The target was the ubiquitin-like-conjugating enzyme ATG10 from Schizosaccharomyces pombe.

Target sequence: MSFKSQLLILAQKLSKGGISCELIEFDECILKLEWHTELLDKNDSLLYEQEEDDILSLMNPMITMHAWIRDSPSFEVPQFFFQPYANGSDPLTKMEQIFELLEGSSQNLAYDALAIGDCPGTVGIAWYIHPCRTRDYFEMLQIDKEDPKYLSLWLLYIHQVLSPLTQPIIKAVDDAEKS

Starting nanobody, numbered sequentially along the chain: EVQLVESGGGLVQPGGSLRLSCAASGFTLSYYFMSWVRQAPGKGLEWIGRIDILGSTNYNPSLKSLVTISRDNSKNTLYLQMNSLRAEDTATYYCARVLPFGVSPDGFDERYMDYWGQGTTVTVSS

All structures and outcomes below came from computational prediction of the interface, and none was confirmed by experiment.

## Candidate 1

Asparagine in place of Ser56 in the binder's CDR2 was predicted to be harmless, scoring about level with the starting design. Neither small polar side chain made lasting contact with the target. The starting design remained the reference, the best design so far.

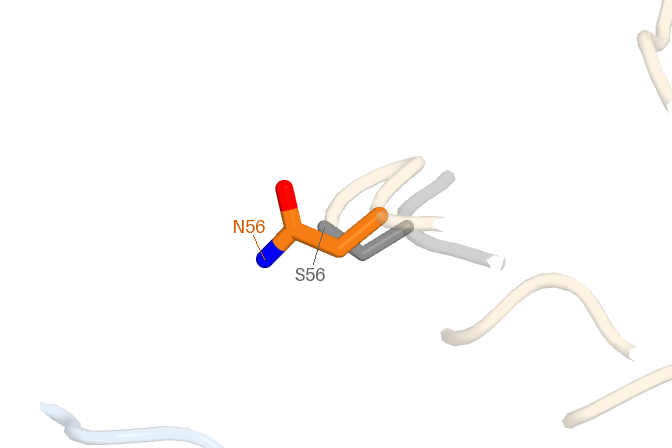
Asparagine (orange) in place of Ser56 (gray), with no target residue (blue in these close-ups) near enough to draw. Each close-up shows one of several predicted models, with close polar atoms joined by dashes; only those that persist from model to model count as bonds in the text.

## Candidate 2

With aspartate in place of Ile53 in CDR2, the binder scored far below the reference. Ile53 had rested against target Leu141, and the mutant could not be placed reliably. Setting a charge against a hydrocarbon side chain probably cost both hydration and packing.

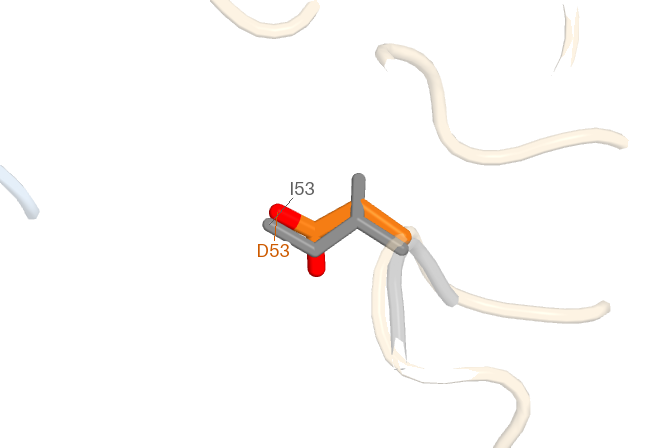
Aspartate in place of Ile53, with the old binder overlaid on the new pose and no target residue in range.

## Candidate 3

Histidine in place of Pro100 and threonine in place of Arg111, both in CDR3, made no clear difference in silico. Pro100 had lain against target Tyr157 and Gln160. Histidine met Tyr137 and Gln160 and hydrogen-bonded to the latter, perhaps an even trade. Binder position 111 had no stable contact either way, and neither mutation was kept.

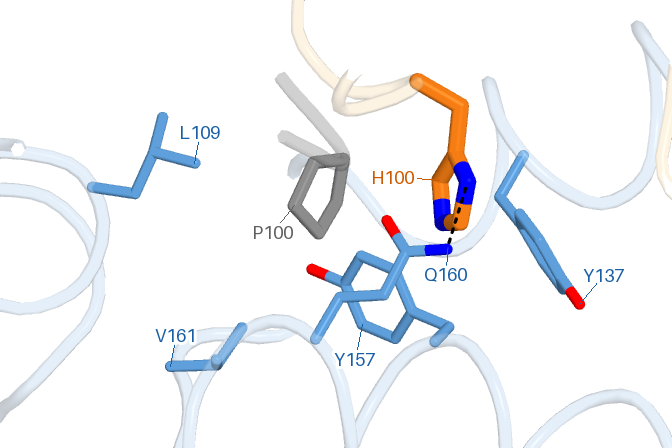
Histidine in place of Pro100, among target Leu109, Tyr137, Tyr157, Gln160 and Val161.

## Candidate 4

Asparagine in place of Leu99, paired with glutamate in place of Asp114, underperformed the reference in silico. In CDR3, Leu99 had packed against target Ser105 and Leu109, while Asp114 only grazed Ser105. The new pose was uncertain. A polar amide may suit Leu109 poorly, but this candidate did not separate the two mutations.

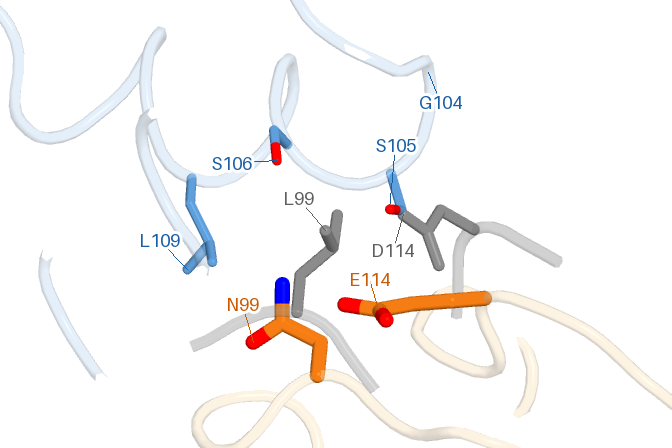
Asparagine in place of Leu99 and glutamate in place of Asp114, near target Gly104, Ser105, Ser106 and Leu109.

## Candidate 5

Valine in place of Ile53 together with aspartate in place of Leu54 was predicted to be very harmful. Both original CDR2 residues had touched target Leu141, and no dependable pose emerged without them. Shortening one while charging the other plausibly disrupted a shared hydrophobic contact.

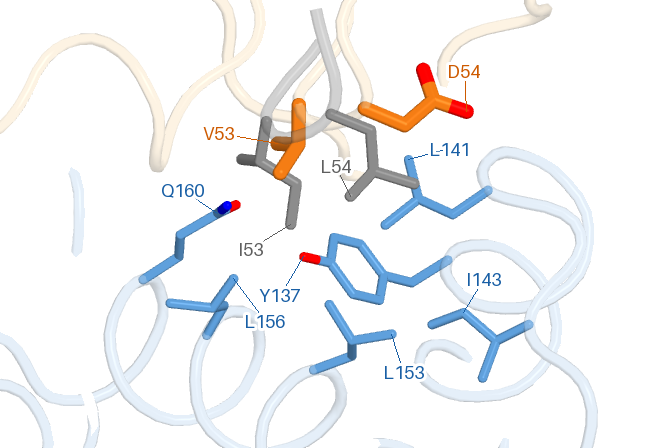
Valine in place of Ile53 and aspartate in place of Leu54, facing target Tyr137, Leu141, Ile143, Leu153 and Leu156.

## Candidate 6

A binder with tyrosine in place of Arg50 and arginine in place of Pro100 scored far below the reference. Arg50 in CDR2 had no regular partner on the target, whereas Pro100 had contacted target Tyr157 and Gln160. A long, charged side chain might fit poorly where proline and histidine rings had been tolerated, but the pose was unreliable and either mutation could have been responsible.

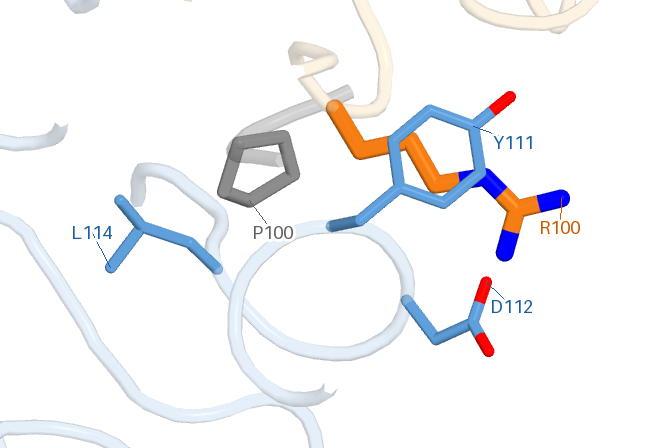
Arginine in place of Pro100 near target Tyr111, Asp112 and Leu114, with the old binder overlaid on the new pose.

## Candidate 7

Phenylalanine in place of Ile53, combined with leucine in place of Ser104, underperformed by a wide margin in silico. Ile53 had touched target Leu141, while Ser104 in CDR3 had no persistent contact. The aromatic ring may have been too bulky, although paired mutations and an unsettled pose left the cause open.

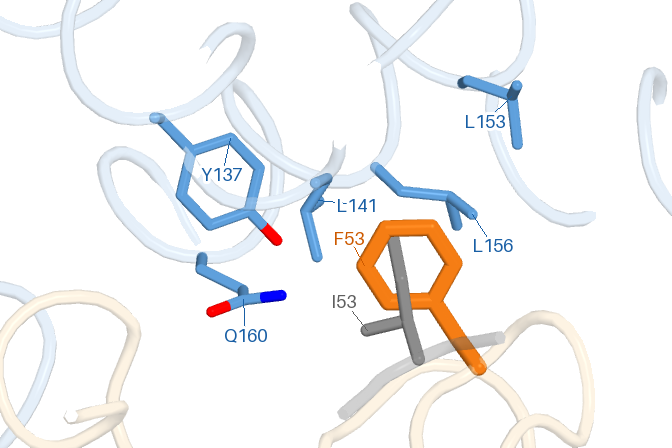
Phenylalanine in place of Ile53, beside target Tyr137, Leu141, Leu153, Leu156 and Gln160.

## Candidate 8

Alanine in place of Arg97 and leucine in place of Tyr115, at the two ends of CDR3, were together predicted to be very harmful. Arg97 had formed a salt bridge with target Glu103, and Tyr115 had brushed Glu103 and Gly104. The mutant had no trustworthy placement. Alanine cannot pair with a carboxylate, a plausible explanation, though losing the tyrosine may also have mattered.

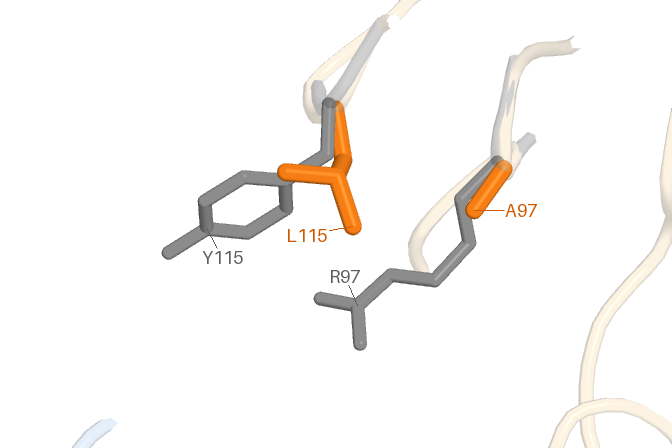
Alanine in place of Arg97 and leucine in place of Tyr115, with the old binder overlaid on the new pose and no target residue nearby.

## Candidate 9

With valine in place of Ile53 and phenylalanine in place of Val103, the design scored below the reference. Ile53 had met target Leu141, and Val103 in CDR3 had met the neighbouring target Met140. Both replacements were hydrophobic, suggesting a problem of shape, but their contacts were too uncertain to tell.

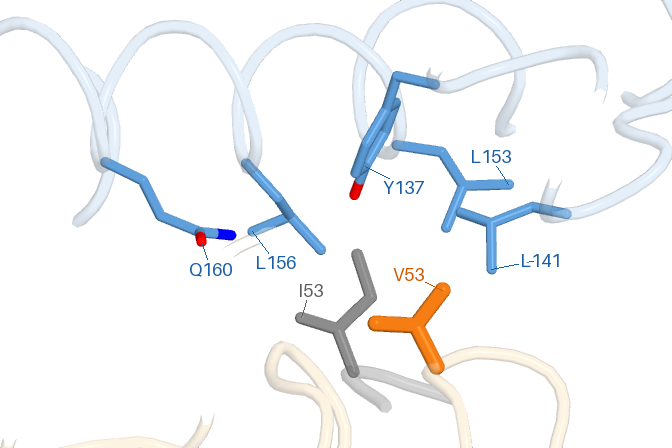
Valine in place of Ile53, with target Tyr137, Leu141, Leu153, Leu156 and Gln160.

## Candidate 10

Asparagine in place of Ser56 plus glutamate in place of Asp114 outperformed the reference in silico, and both were carried forward. Asp114 had only skimmed target Ser105. Glutamate, longer by one methylene, packed against it and hydrogen-bonded to both Ser105 and Gln160. Binder Asn56 made no stable contact and had been neutral alone, so glutamate probably supplied the gain. That also cast suspicion on the loss of Leu99 in candidate 4.

Elsewhere, the backbone hydrogen bond to target Gln160 passed from binder Tyr31 to Val98, and the backbone of binder Arg111 bonded to target Asn108.

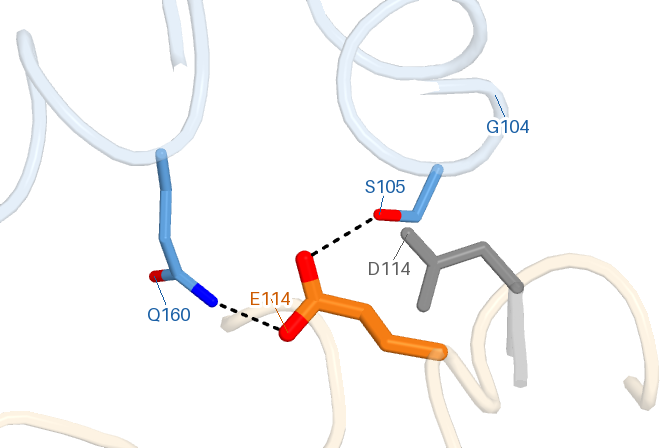
Glutamate in place of Asp114, next to target Gly104, Ser105 and Gln160.

## Candidate 11

Threonine in place of Ile53 scored far below the new reference. Isoleucine had packed against target Leu141, and the mutant found no convincing pose. Threonine keeps the branched shape but is smaller and bears a hydroxyl, so the result suggested that this leucine-rich patch favored a nonpolar partner.

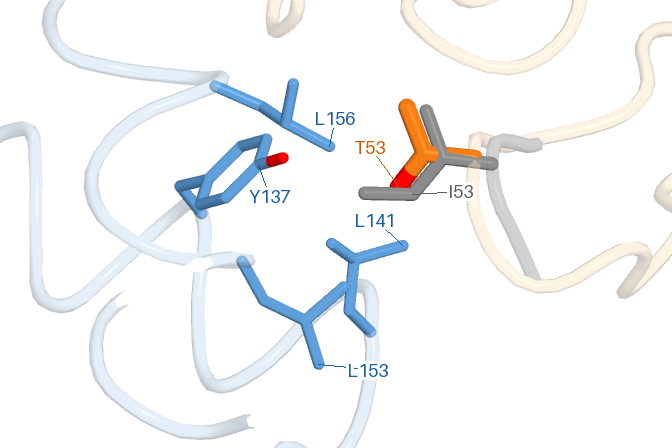
Threonine in place of Ile53, facing target Tyr137, Leu141, Leu153 and Leu156.

## Candidate 12

Aspartate in place of Pro105 in CDR3 was predicted to be helpful and joined the reference. Neither residue touched the target consistently, so the contacts did not explain the gain. Removing proline's backbone restraint may have let the loop settle differently.

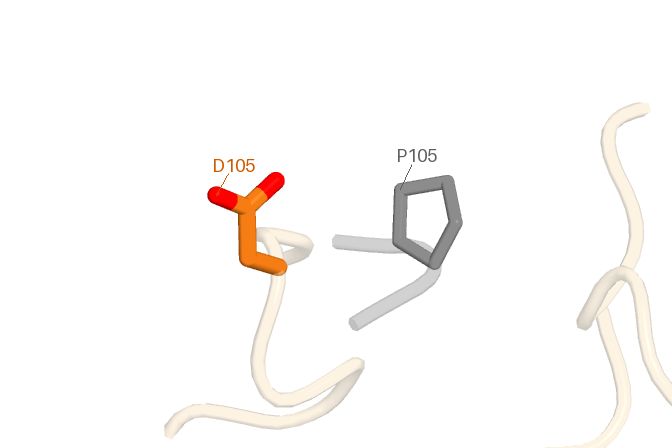
Aspartate in place of Pro105, with the old binder overlaid on the new pose and no target residue close enough to show.

## Candidate 13

Arginine in place of Ser30 and valine in place of Ile53 together underperformed the reference in silico. Ser30 in CDR1 had lacked a steady partner. Arginine formed a salt bridge with target Asp174 but also approached Lys178, whose like charge may have offset the benefit.

Binder Val53 kept target Leu141 and exchanged Leu153 for Leu156. Among other shifts, binder Phe33 lost contact with Leu141 and Val98 lost its backbone bond to target Gln160. Neither mutation could be blamed individually.

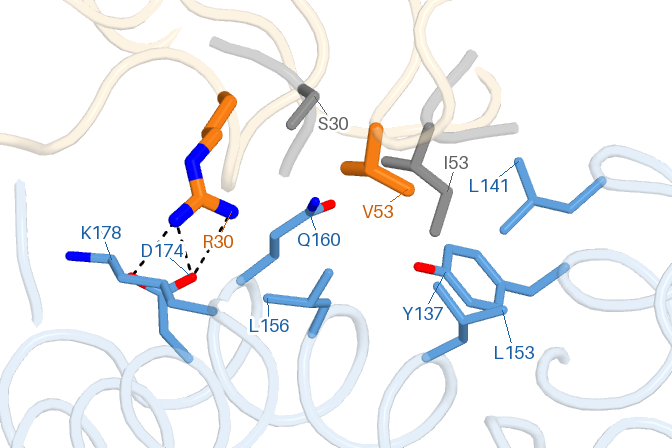
Arginine in place of Ser30 and valine in place of Ile53, with target Leu141, Leu153, Leu156, Asp174 and Lys178.

## Candidate 14

A design with asparagine in place of Asp52 and valine in place of Ile53 scored above the reference and replaced it. Binder position 52 stayed against target Leu141, while Val53 again kept Leu141 and traded Leu153 for Leu156. Binder Arg97 regained its salt bridge with target Glu103.

A neutral amide is probably easier to hold against leucine than a carboxylate. Valine's earlier pairings had all underperformed, which hinted at a role for Asn52, but neither mutation was tested alone.

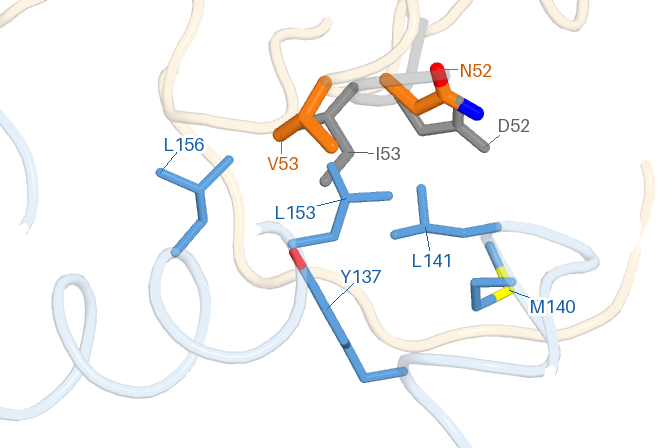
Asparagine in place of Asp52 and valine in place of Ile53, against target Tyr137, Met140, Leu141, Leu153 and Leu156.

## Candidate 15

Arginine in place of Tyr31 with aspartate in place of Asn52 was predicted to be very harmful. Tyr31 in CDR1 had packed against target Leu156, Ile170 and Asp174 and hydrogen-bonded to Asp174, while Asn52 had touched target Leu141. No reliable pose resulted. Losing the ring and returning a charge beside Leu141 could both have contributed.

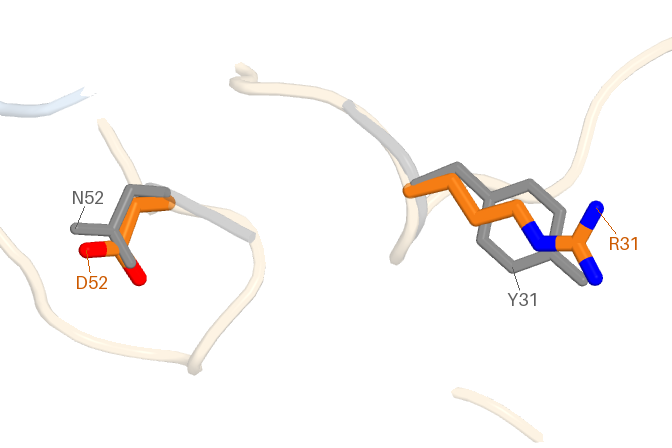
Arginine in place of Tyr31 and aspartate in place of Asn52, with the old binder overlaid on the new pose and no target residue in range.

## Candidate 16

Glycine in place of Leu54 and aspartate in place of Glu114 left the binder scoring far below the reference. Leu54 had covered target Leu141 and Leu153, and Glu114 had hydrogen-bonded to target Gln160. The new contacts were undetermined, but glycine has no side chain to pack and aspartate has less reach, so both sites may have suffered.

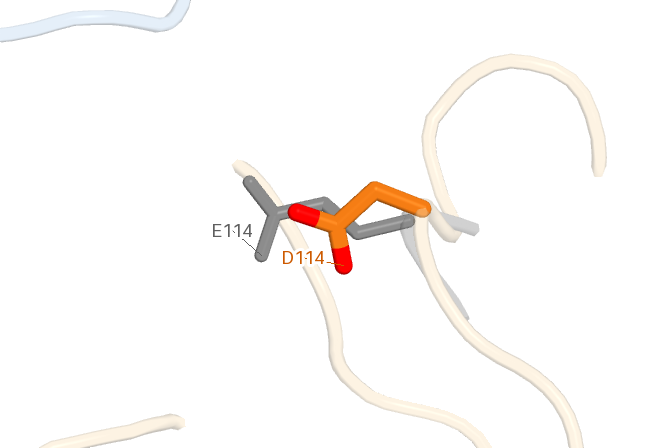
Aspartate in place of Glu114, with the old binder overlaid on the new pose and no target residue nearby.

## Candidate 17

Tryptophan in place of Val53, along with serine in place of Leu99, greatly underperformed the reference in silico. Val53 had fitted against target Leu141 and Leu156, and Leu99 against target Leu109 and Gln160. The mutant could not be positioned with confidence. Crowding at the first site, lost hydrophobic contact at the second, or both might explain this.

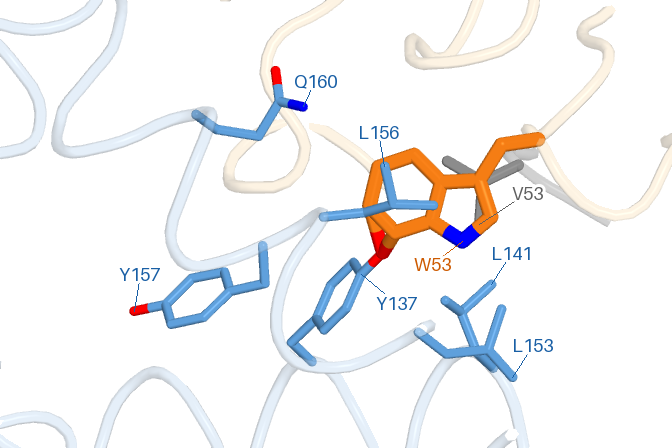
Tryptophan in place of Val53, among target Tyr137, Leu141, Leu153, Leu156, Tyr157 and Gln160.

## What the predictions favored

Candidate 14 was the best overall and scored far above the start, with a moderately confident predicted interface. It carried the new residues Asn52, Val53, Asn56, Asp105 and Glu114.

Final sequence: EVQLVESGGGLVQPGGSLRLSCAASGFTLSYYFMSWVRQAPGKGLEWIGRINVLGNTNYNPSLKSLVTISRDNSKNTLYLQMNSLRAEDTATYYCARVLPFGVSDDGFDERYMEYWGQGTTVTVSS

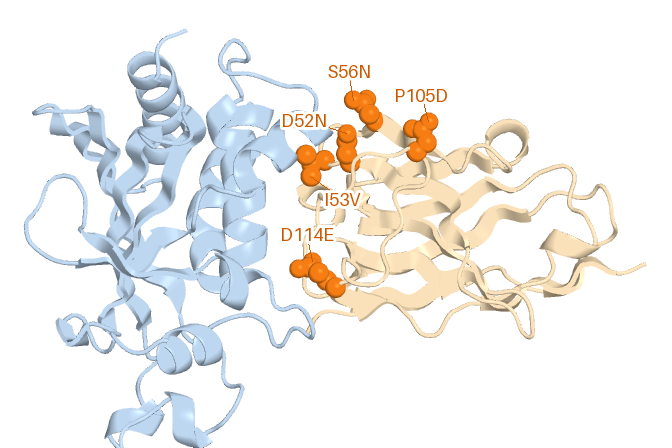
The final complex, with the target pale blue, the binder pale orange and side chains that differ from the start as orange spheres.

The predictions favored an uncharged CDR2 surface over target Leu141, Leu153 and Leu156, with asparagine at binder position 52, valine or isoleucine at 53 and leucine at 54. Other packing persisted from the start, though it was never tested residue by residue: binder Tyr31 on target Leu156 and Ile170, Phe33 on Leu141, Leu99 on Leu109 and Phe101 on Tyr157. For polar contacts, the predictions favored a glutamate at binder position 114, long enough to reach target Gln160, alongside binder Arg97 paired with target Glu103 and binder Tyr31 bonded to target Asp174.

The clearest thing to avoid was a polar or acidic residue at binder position 53. Paired mutations also argued, less directly, against aromatic bulk there, arginine at 30 or 100, and giving up Tyr31, Leu54, Arg97 or Leu99.